The starting design was a 69-residue minibinder whose two helices lay against the helices of its target, Superfamily III holin-X.

Target sequence: MENNDRLAKLIFDQVQGQSLDRDAEIDQMLRDALRTAQSRLDLRDRIFDEIRKTNQITTDDVAEAMGETFADLIRDLEDDIGNAEQNMLPSRFMLSTSIAGMIGALTAFVYGVADAPTALGAFGLASVIFFLTHTYYQRMGRLISDLRKRRADYAAFRDLLRRRL

Starting binder: FFFLFFFWFRRLDRLERRPERRERRLPEITKERALRVLERKSPRVTPEDREQALRVMKILMKIFRLFLQ

Predicted structure:
Amino acid sequence: MENNDRLAKLIFDQVQGQSLDRDAEIDQMLRDALRTAQSRLDLRDRIFDEIRKTNQITTDDVAEAMGETFADLIRDLEDDIGNAEQNMLPSRFMLSTSIAGMIGALTAFVYGVADAPTALGAFGLASVIFFLTHTYYQRMGRLISDLRKRRADYAAFRDLLRRRL
Amino acid sequence: FFFLFFFWFRRLDRLERRPERRERRLPEITKERALRVLERKSPRVTPEDREQALRVMKILMKIFRLFLQ
């Protein structure tokens, strides 16, 4: 926690152009300080305290403006999540259809309705469709999870800004 | 079938890139809004106040980028 007080002062001094030689040290200290939620909150408070020593009205106005910007970003992410979720429904249908196609090709071969070249071709095509649809489904799921994580990070930072009001 | 998958993967790639593109433009958008809010709420804004607001915003943007790592 004392490390966060030094870190806040170093960041403030660096932005004012007083310490250019310590960028790597500051980056490492920030990574360490931002690993826990308690350390993030403590760093936030110390940075705002340093800024307020110079001009409290300016700090509050900037925090409000950034809060409005992040509210818009959160709304955009919610729209992106909704769009991604709407795209999951067709992929579920295609996945089910490709499985039915593979089963159907095997059944047709077993009952003698299709010869071996036809059954192999149909099963192969359904298998390619299954693989592509499964890959898309997993990537879309990871995208939605990533977008939800980004939304949570934006909301946490917005809450950080709002507490200074 | 093949064109359908091409369309799906292109749309997925676009959705993956949108948040990154928004974040690249975030410093510029935030600067414009912060100065506009400052001028709107503080009618006696001086050039010194504008410079201080930009310094505060630069600090907060650096902290935000580290939150995303």

All structures and binding effects described here were computed, and would need experiments to confirm them.

The binder's first helix began with a hydrophobic stretch, where Phe5, Trp8, Phe9 and Leu12 covered a surface including target Met94, Leu132, Tyr136 and Met140. Further along, its arginines and a lysine paired with acidic target residues. The second helix set Leu60, Ile63, Phe64 and Phe67 against a largely nonpolar target patch around Ile47, Phe48 and Phe157. Each mutant was made from the best design so far, called the parent sequence. Substitutions were always in the binder.

## Mutant 1

Trp8→Leu + Leu12→Tyr + Val37→Ile was predicted to be advantageous. The smaller Leu8 gave up target Pro90, Ser91 and Met94 but stayed on Tyr136, adding a backbone hydrogen bond. Binder Tyr12 reached target Leu143, and Ile37 extended to target Glu68. Broader coverage at these two positions may have outweighed the loss of the tryptophan ring. All three substitutions were carried forward.

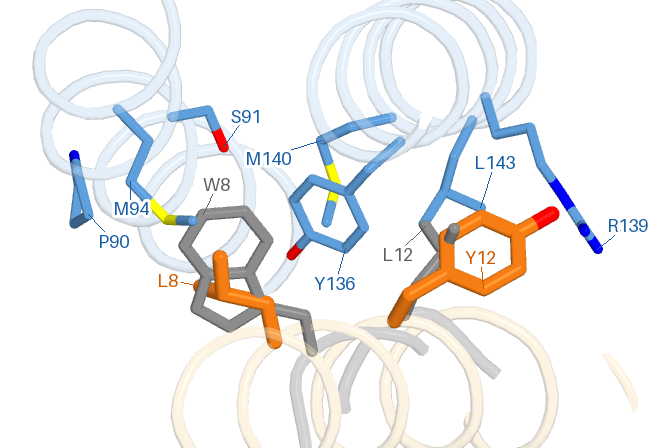
Leu12→Tyr and Trp8→Leu near target Met94, Tyr136 and Leu143, with old side chains gray, new ones orange and target residues blue. Throughout, dashed lines are the polar contacts of just the one model drawn; the text follows the consensus of the predictions, so the two can differ.

## Mutant 2

Pro19→Ala + Glu23→Arg + Met57→Ile was predicted to be beneficial. The contacts did not explain this well: Arg23 lost a hydrogen bond to target Tyr154 and sat beside the like charge of target Arg150, while Ile57 kept target Met66 but lost Val62. Proline lacks the backbone NH that a helix uses for hydrogen bonding, so alanine may have steadied the first helix. This mutant became the parent sequence.

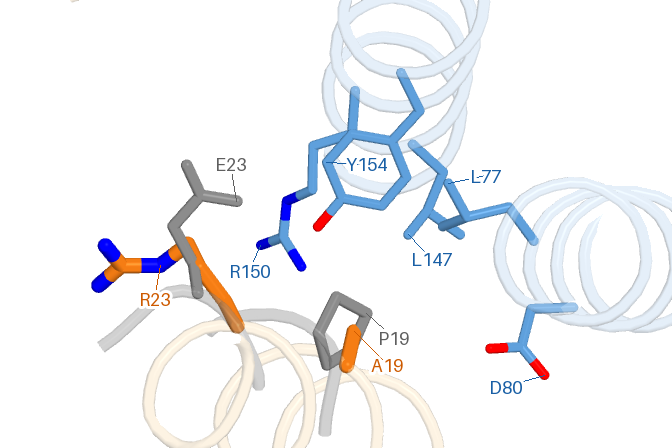
Pro19→Ala and Glu23→Arg beside target Leu147, Arg150 and Tyr154.

## Mutant 3

Arg11→His + Ile59→Glu came out neutral in the prediction. His11 formed a hydrogen bond to target Asn87. Glu59 traded packing against target Phe12 and Ile51 for a hydrogen bond to target Gln16. Polar gains perhaps offset nonpolar losses, and the parent sequence stayed as it was.

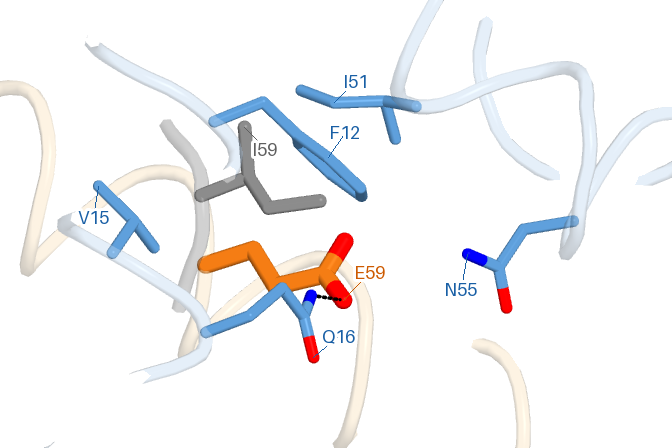
Ile59→Glu among target Phe12, Val15, Gln16 and Ile51.

## Mutant 4

Ala19→Ile + Ile37→Asn + Leu60→Trp was predicted to be damaging and was dropped. Ile19 reached target Leu143 and Leu147, while Asn37 exchanged contact with target Glu68 for a hydrogen bond to target Thr69. Trp60 left target Met66 and met Arg44 and Ile47. Elsewhere, binder Ala34 lost its packing against target Met66 and Ala65, suggesting that the new side chains disturbed the surrounding fit.

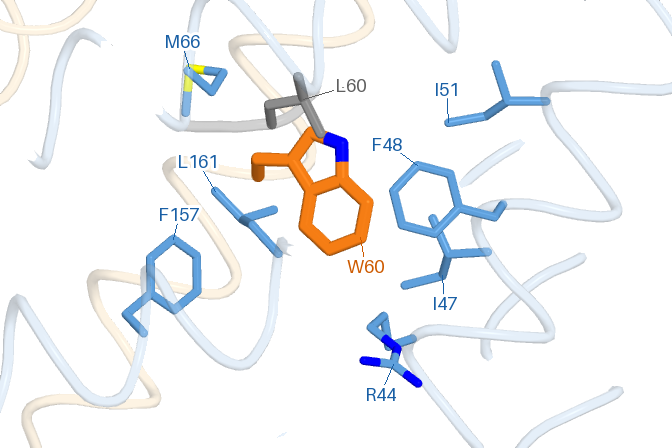
Leu60→Trp among target Arg44, Ile47, Phe48 and Met66.

## Mutant 5

Phe67→Leu + Gln69→Leu was predicted to be tolerated. Leu67 kept target Leu34 and exchanged Arg40 for Leu43 and Arg44. The binder's last residue, previously without a steady partner, now lay against target Ala37, Arg40 and Leu41. Extra packing at a chain end, which often frays, may have counted for little, and neither substitution was kept.

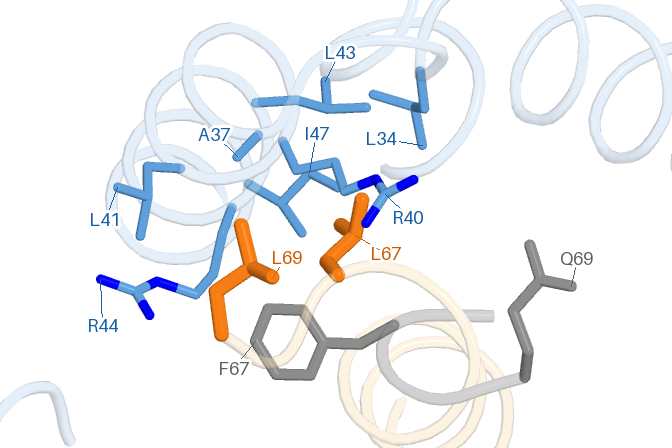
Phe67→Leu and Gln69→Leu beside target Leu34, Ala37, Arg40 and Leu41.

## Mutant 6

For Ile37→Val + Ala53→Pro + Leu68→Phe, the predicted effect was neutral. Phe68 moved from target Asp153 to the nonpolar Ala156, Phe157 and Leu160, a natural setting for a ring. Val37 lost target Glu68, however, and Pro53, although touching target Thr58, may have strained its helix. The parent sequence was retained.

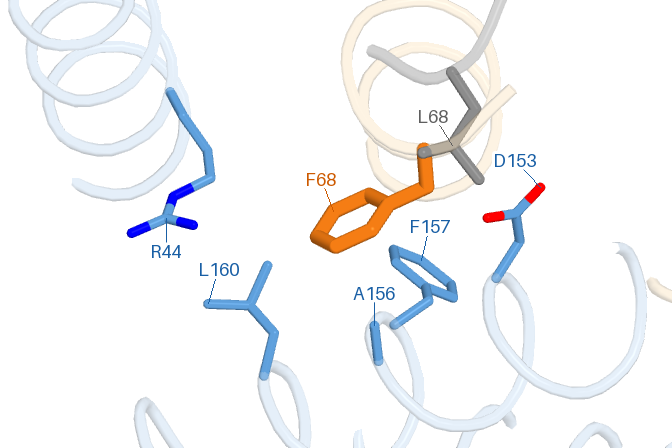
Leu68→Phe near target Asp153, Ala156, Phe157 and Leu160.

## Mutant 7

Asp49→Glu + Phe64→His + Leu66→Ala was predicted to be tolerated, without displacing the parent sequence. His64 preserved contact with target Phe70, Tyr154 and Phe157, plausibly because it too offered a flat ring. Ala66 still touched target Leu30, and the longer Glu49 reached target Thr58.

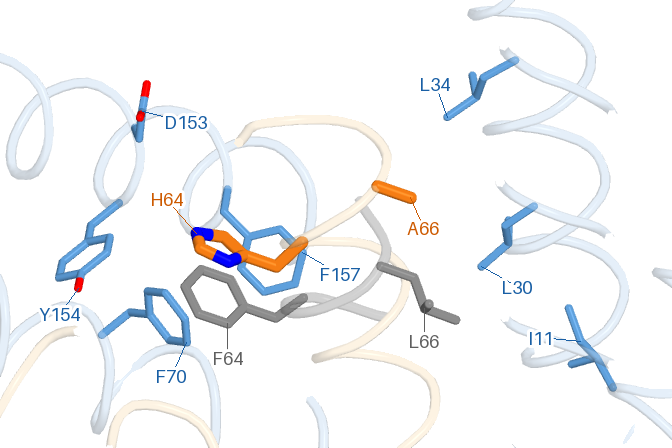
Phe64→His and Leu66→Ala with target Leu30, Phe70, Tyr154 and Phe157.

## Mutant 8

Thr30→Lys + Ala34→Tyr + Val56→Leu was predicted to be strongly deleterious and was discarded. Lys30 lost target Met66 and found no steady replacement, while Leu56 added target Ile51. Ala34 had sat close against target Ala65 and Met66, with a backbone hydrogen bond to Thr69. Tyrosine touched all three but lost that bond, so its bulk may have upset the close approach of the helices.

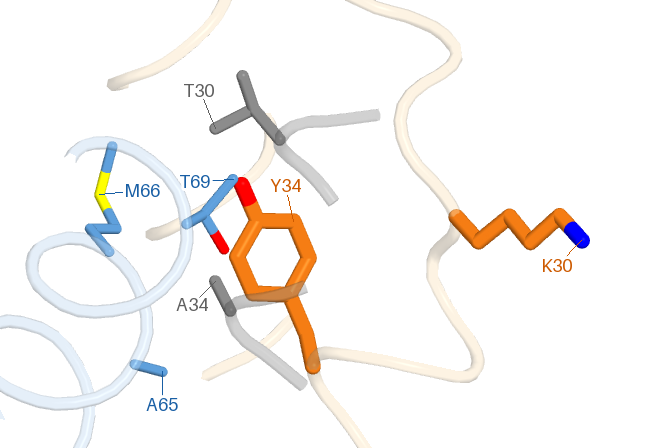
Ala34→Tyr and Thr30→Lys near target Ala65, Met66 and Thr69, with the old binder superimposed on the new pose.

## Mutant 9

A severely damaging effect was predicted for Leu60→Glu + Phe64→Gln. Glu60 gained a salt bridge to target Arg44, but its charge lay among target Phe48, Met66 and Leu161, where shedding water was probably costly. Gln64 kept only target Phe157 of its three aromatic partners. The pair seemed too polar for this patch and was rejected.

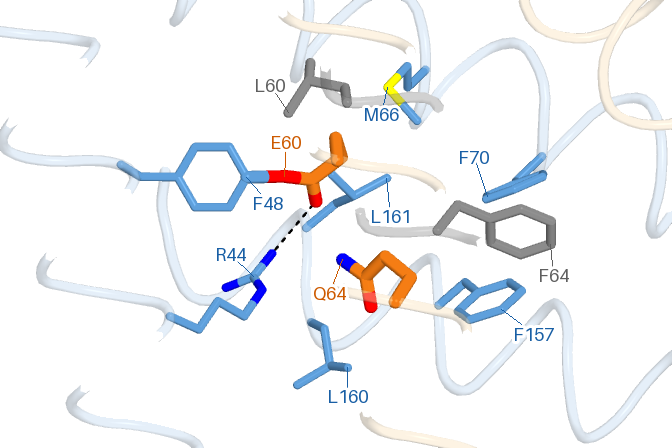
Leu60→Glu and Phe64→Gln among target Arg44, Phe48, Met66, Phe70 and Phe157.

## Mutant 10

Phe5→His + Leu60→Phe + Leu66→Pro was predicted to be neutral and was not adopted. His5 stayed on its patch and hydrogen-bonded to target Thr133. Phe60 kept target Phe48, Met66 and Leu161, consistent with room for another nonpolar side chain. Pro66 shifted from target Leu30 to Leu34. Binder Phe64 lost target Phe70 and Tyr154 with no evident net penalty.

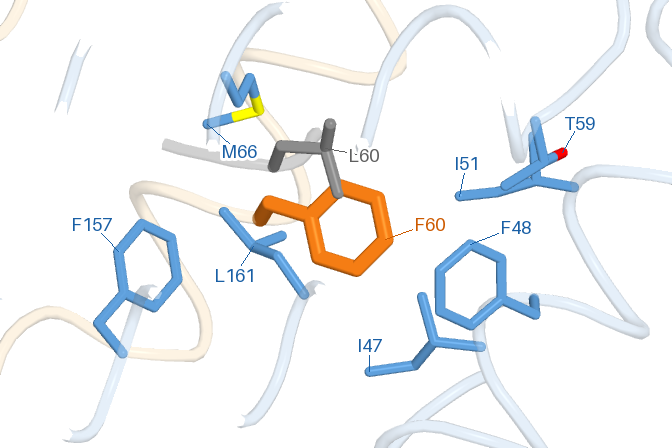
Leu60→Phe beside target Phe48, Met66 and Leu161.

## Mutant 11

Tyr12→Phe + Met61→Pro + Phe67→Leu was predicted to be highly deleterious and was set aside. Phe12 kept its partners and added target Tyr136, and Leu67 had already appeared in a tolerated mutant. Suspicion therefore fell on Pro61, which lost target Phe70 and could have distorted the middle of the second helix, though it was never tested alone. Binder Phe5 and Phe9 also lost contacts.

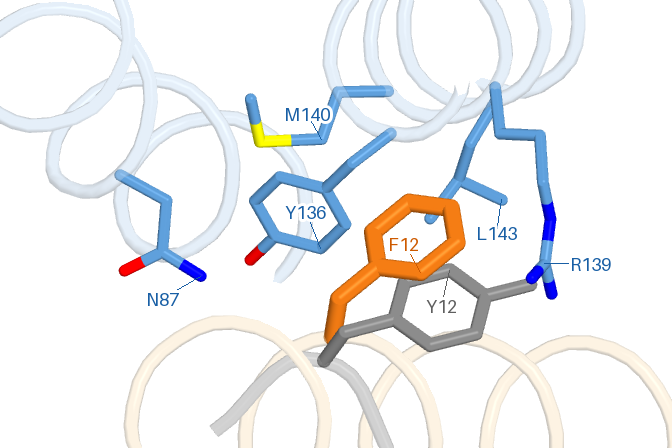
Tyr12→Phe against target Tyr136, Arg139, Met140 and Leu143.

## Mutant 12

Gln52→Glu + Ile59→Lys + Ile63→Leu was tolerated, according to the prediction. Glu52 and Lys59 both hydrogen-bonded to target Asn55, and the lysine, with its long hydrocarbon stem, still lay against target Val15 and Ile51. Leu63 spread onto target Arg44, Phe48 and Phe157. Lost packing at binder Ala34 and Leu66 may have cancelled these gains, and the parent sequence stood.

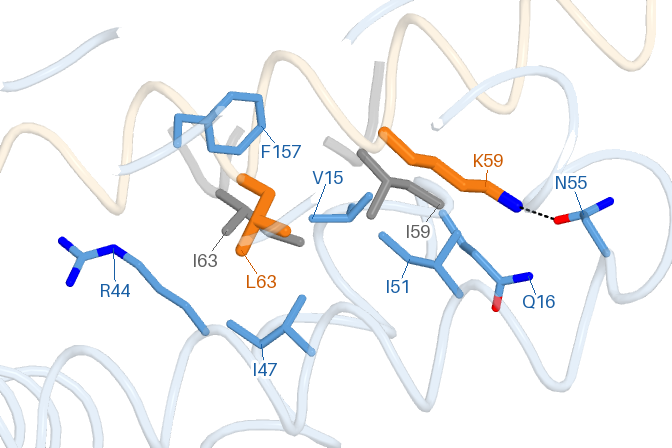
Ile59→Lys and Ile63→Leu with target Val15, Ile47, Ile51, Asn55 and Phe157.

## Mutant 13

Glu20→Leu + Leu26→Ala + Ala34→Asp was predicted to be severely damaging and was not kept. The binder could not be placed reliably, so only the old contacts offered clues. Glu20 had merely grazed target Arg150, whereas Leu26 had rested on target Tyr154. Shortening that leucine, or pressing a charged Asp34 against target Ala65 and Met66, could have been responsible.

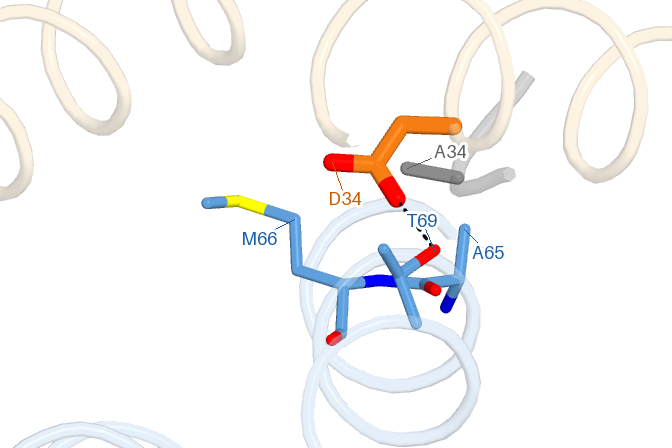
Ala34→Asp with target Ala65, Met66 and Thr69.

## Mutant 14

The prediction for Phe5→His + Tyr12→Gln + Leu68→Val was neutral, leaving the parent sequence in place. His5 lost target Ile129 and Thr133, Gln12 retained only target Met140, and Val68 stayed on target Asp153. New contacts nearby, including a hydrogen bond from binder Arg11 to target Gln86, may have compensated.

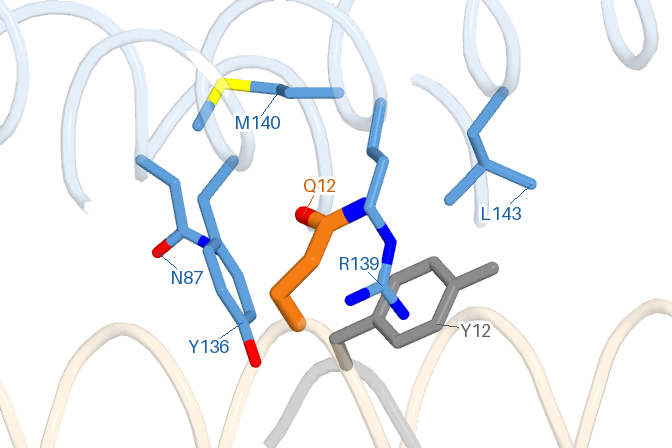
Tyr12→Gln near target Arg139, Met140 and Leu143.

## Mutant 15

Leu8→Phe + Arg11→His was predicted to be advantageous. Where leucine had touched only target Tyr136, Phe8 also reached target Asn87 and Met94, and His11 hydrogen-bonded to the same asparagine. His11 had earlier appeared in a neutral mutant, which pointed toward the broader phenyl ring as the cause without proving it. Both substitutions entered the parent sequence.

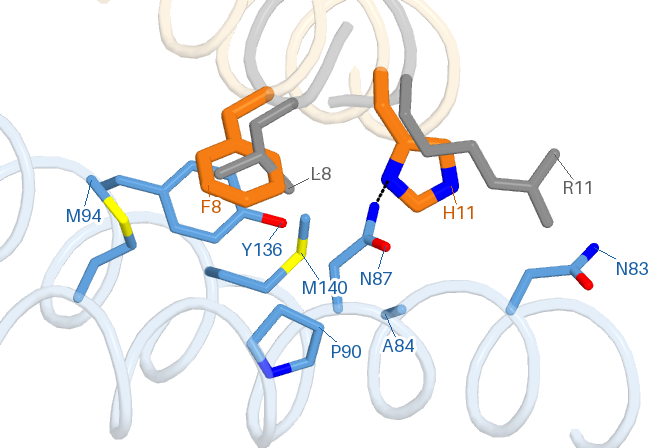
Leu8→Phe and Arg11→His beside target Asn87, Met94 and Tyr136.

## Mutant 16

Leu15→Tyr + Leu38→Glu + Leu68→Met was predicted to be strongly deleterious and was dropped. No dependable bound arrangement emerged. In the parent sequence, Leu15 had fitted against target Asn83, Ala84 and Met140, Leu38 against target Asp61, Val62 and Ala65, and Leu68 against target Ala156 and Phe157. Tyr15 may have been too large, or Glu38 may have been repelled by target Asp61.

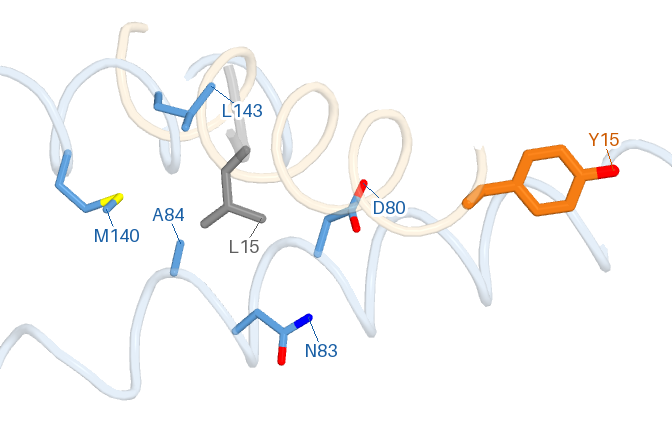
Leu15→Tyr near target Asn83, Ala84 and Met140, with the mutant superimposed on the earlier design's pose.

## Mutant 17

Thr30→Val + Ala34→Ser + Leu68→Val was predicted to be tolerated. Val30 kept target Met66 and added Phe70. The small Ser34 preserved the backbone hydrogen bond to target Thr69 and added another. Val68, however, left target Ala156 and Phe157 for Asp153, and binder Ile59 lost some packing, perhaps evening the balance. The parent sequence was unchanged.

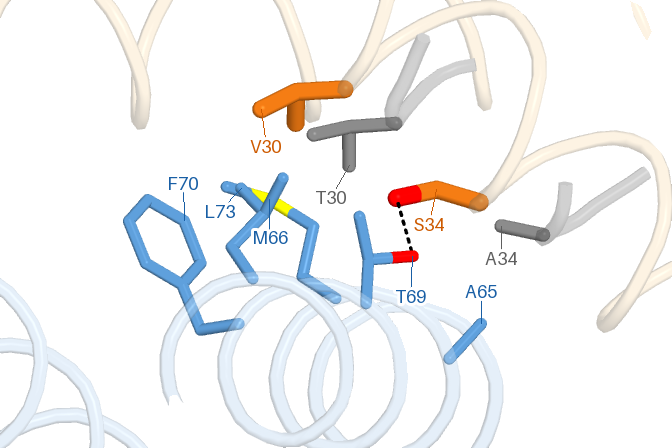
Thr30→Val and Ala34→Ser against target Ala65, Met66, Thr69 and Phe70.

## The resulting design

The best design was mutant 15, which had a confidently modelled interface and was predicted to be far better than the start. It carried Trp8→Phe + Arg11→His + Leu12→Tyr + Pro19→Ala + Glu23→Arg + Val37→Ile + Met57→Ile.

Final binder: FFFLFFFFFRHYDRLERRAERRRRRLPEITKERALRILERKSPRVTPEDREQALRVIKILMKIFRLFLQ

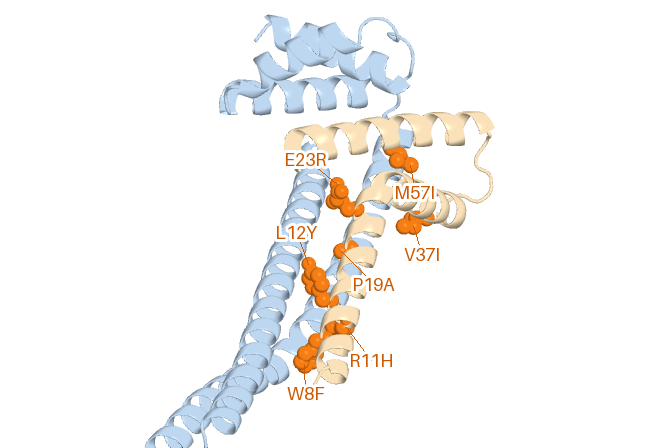
The final complex, with the target pale blue, the binder pale orange and side chains that differ from the start as orange spheres.

## What the target wanted

Because substitutions always came in groups, preferences at single positions remained inferences. Early in the binder's first helix, the predictions favored Phe8 and Tyr12 over the surface around target Tyr136, with His11 bonding to target Asn87, although positions 5 and 12 also accepted polar residues. Further along, they favored alanine over proline at 19, threonine or valine at 30, and a small alanine or serine at 34. The best design retained Leu15 and Leu38, as well as Arg18, Arg22, Arg33 and Lys41, whose salt bridges to the target were never tested by substitution.

On the second helix, the predictions favored a largely nonpolar face: leucine or phenylalanine at 60, methionine at 61, isoleucine or leucine at 63, a ring at 64, and phenylalanine or leucine at 67. Positions 59, 66 and 68 were more permissive. The features to avoid, each seen in a mutant predicted to be damaging, were bulk or charge at 34, acidic side chains at 38 or 60, tyrosine at 15, tryptophan at 60, and proline at 61.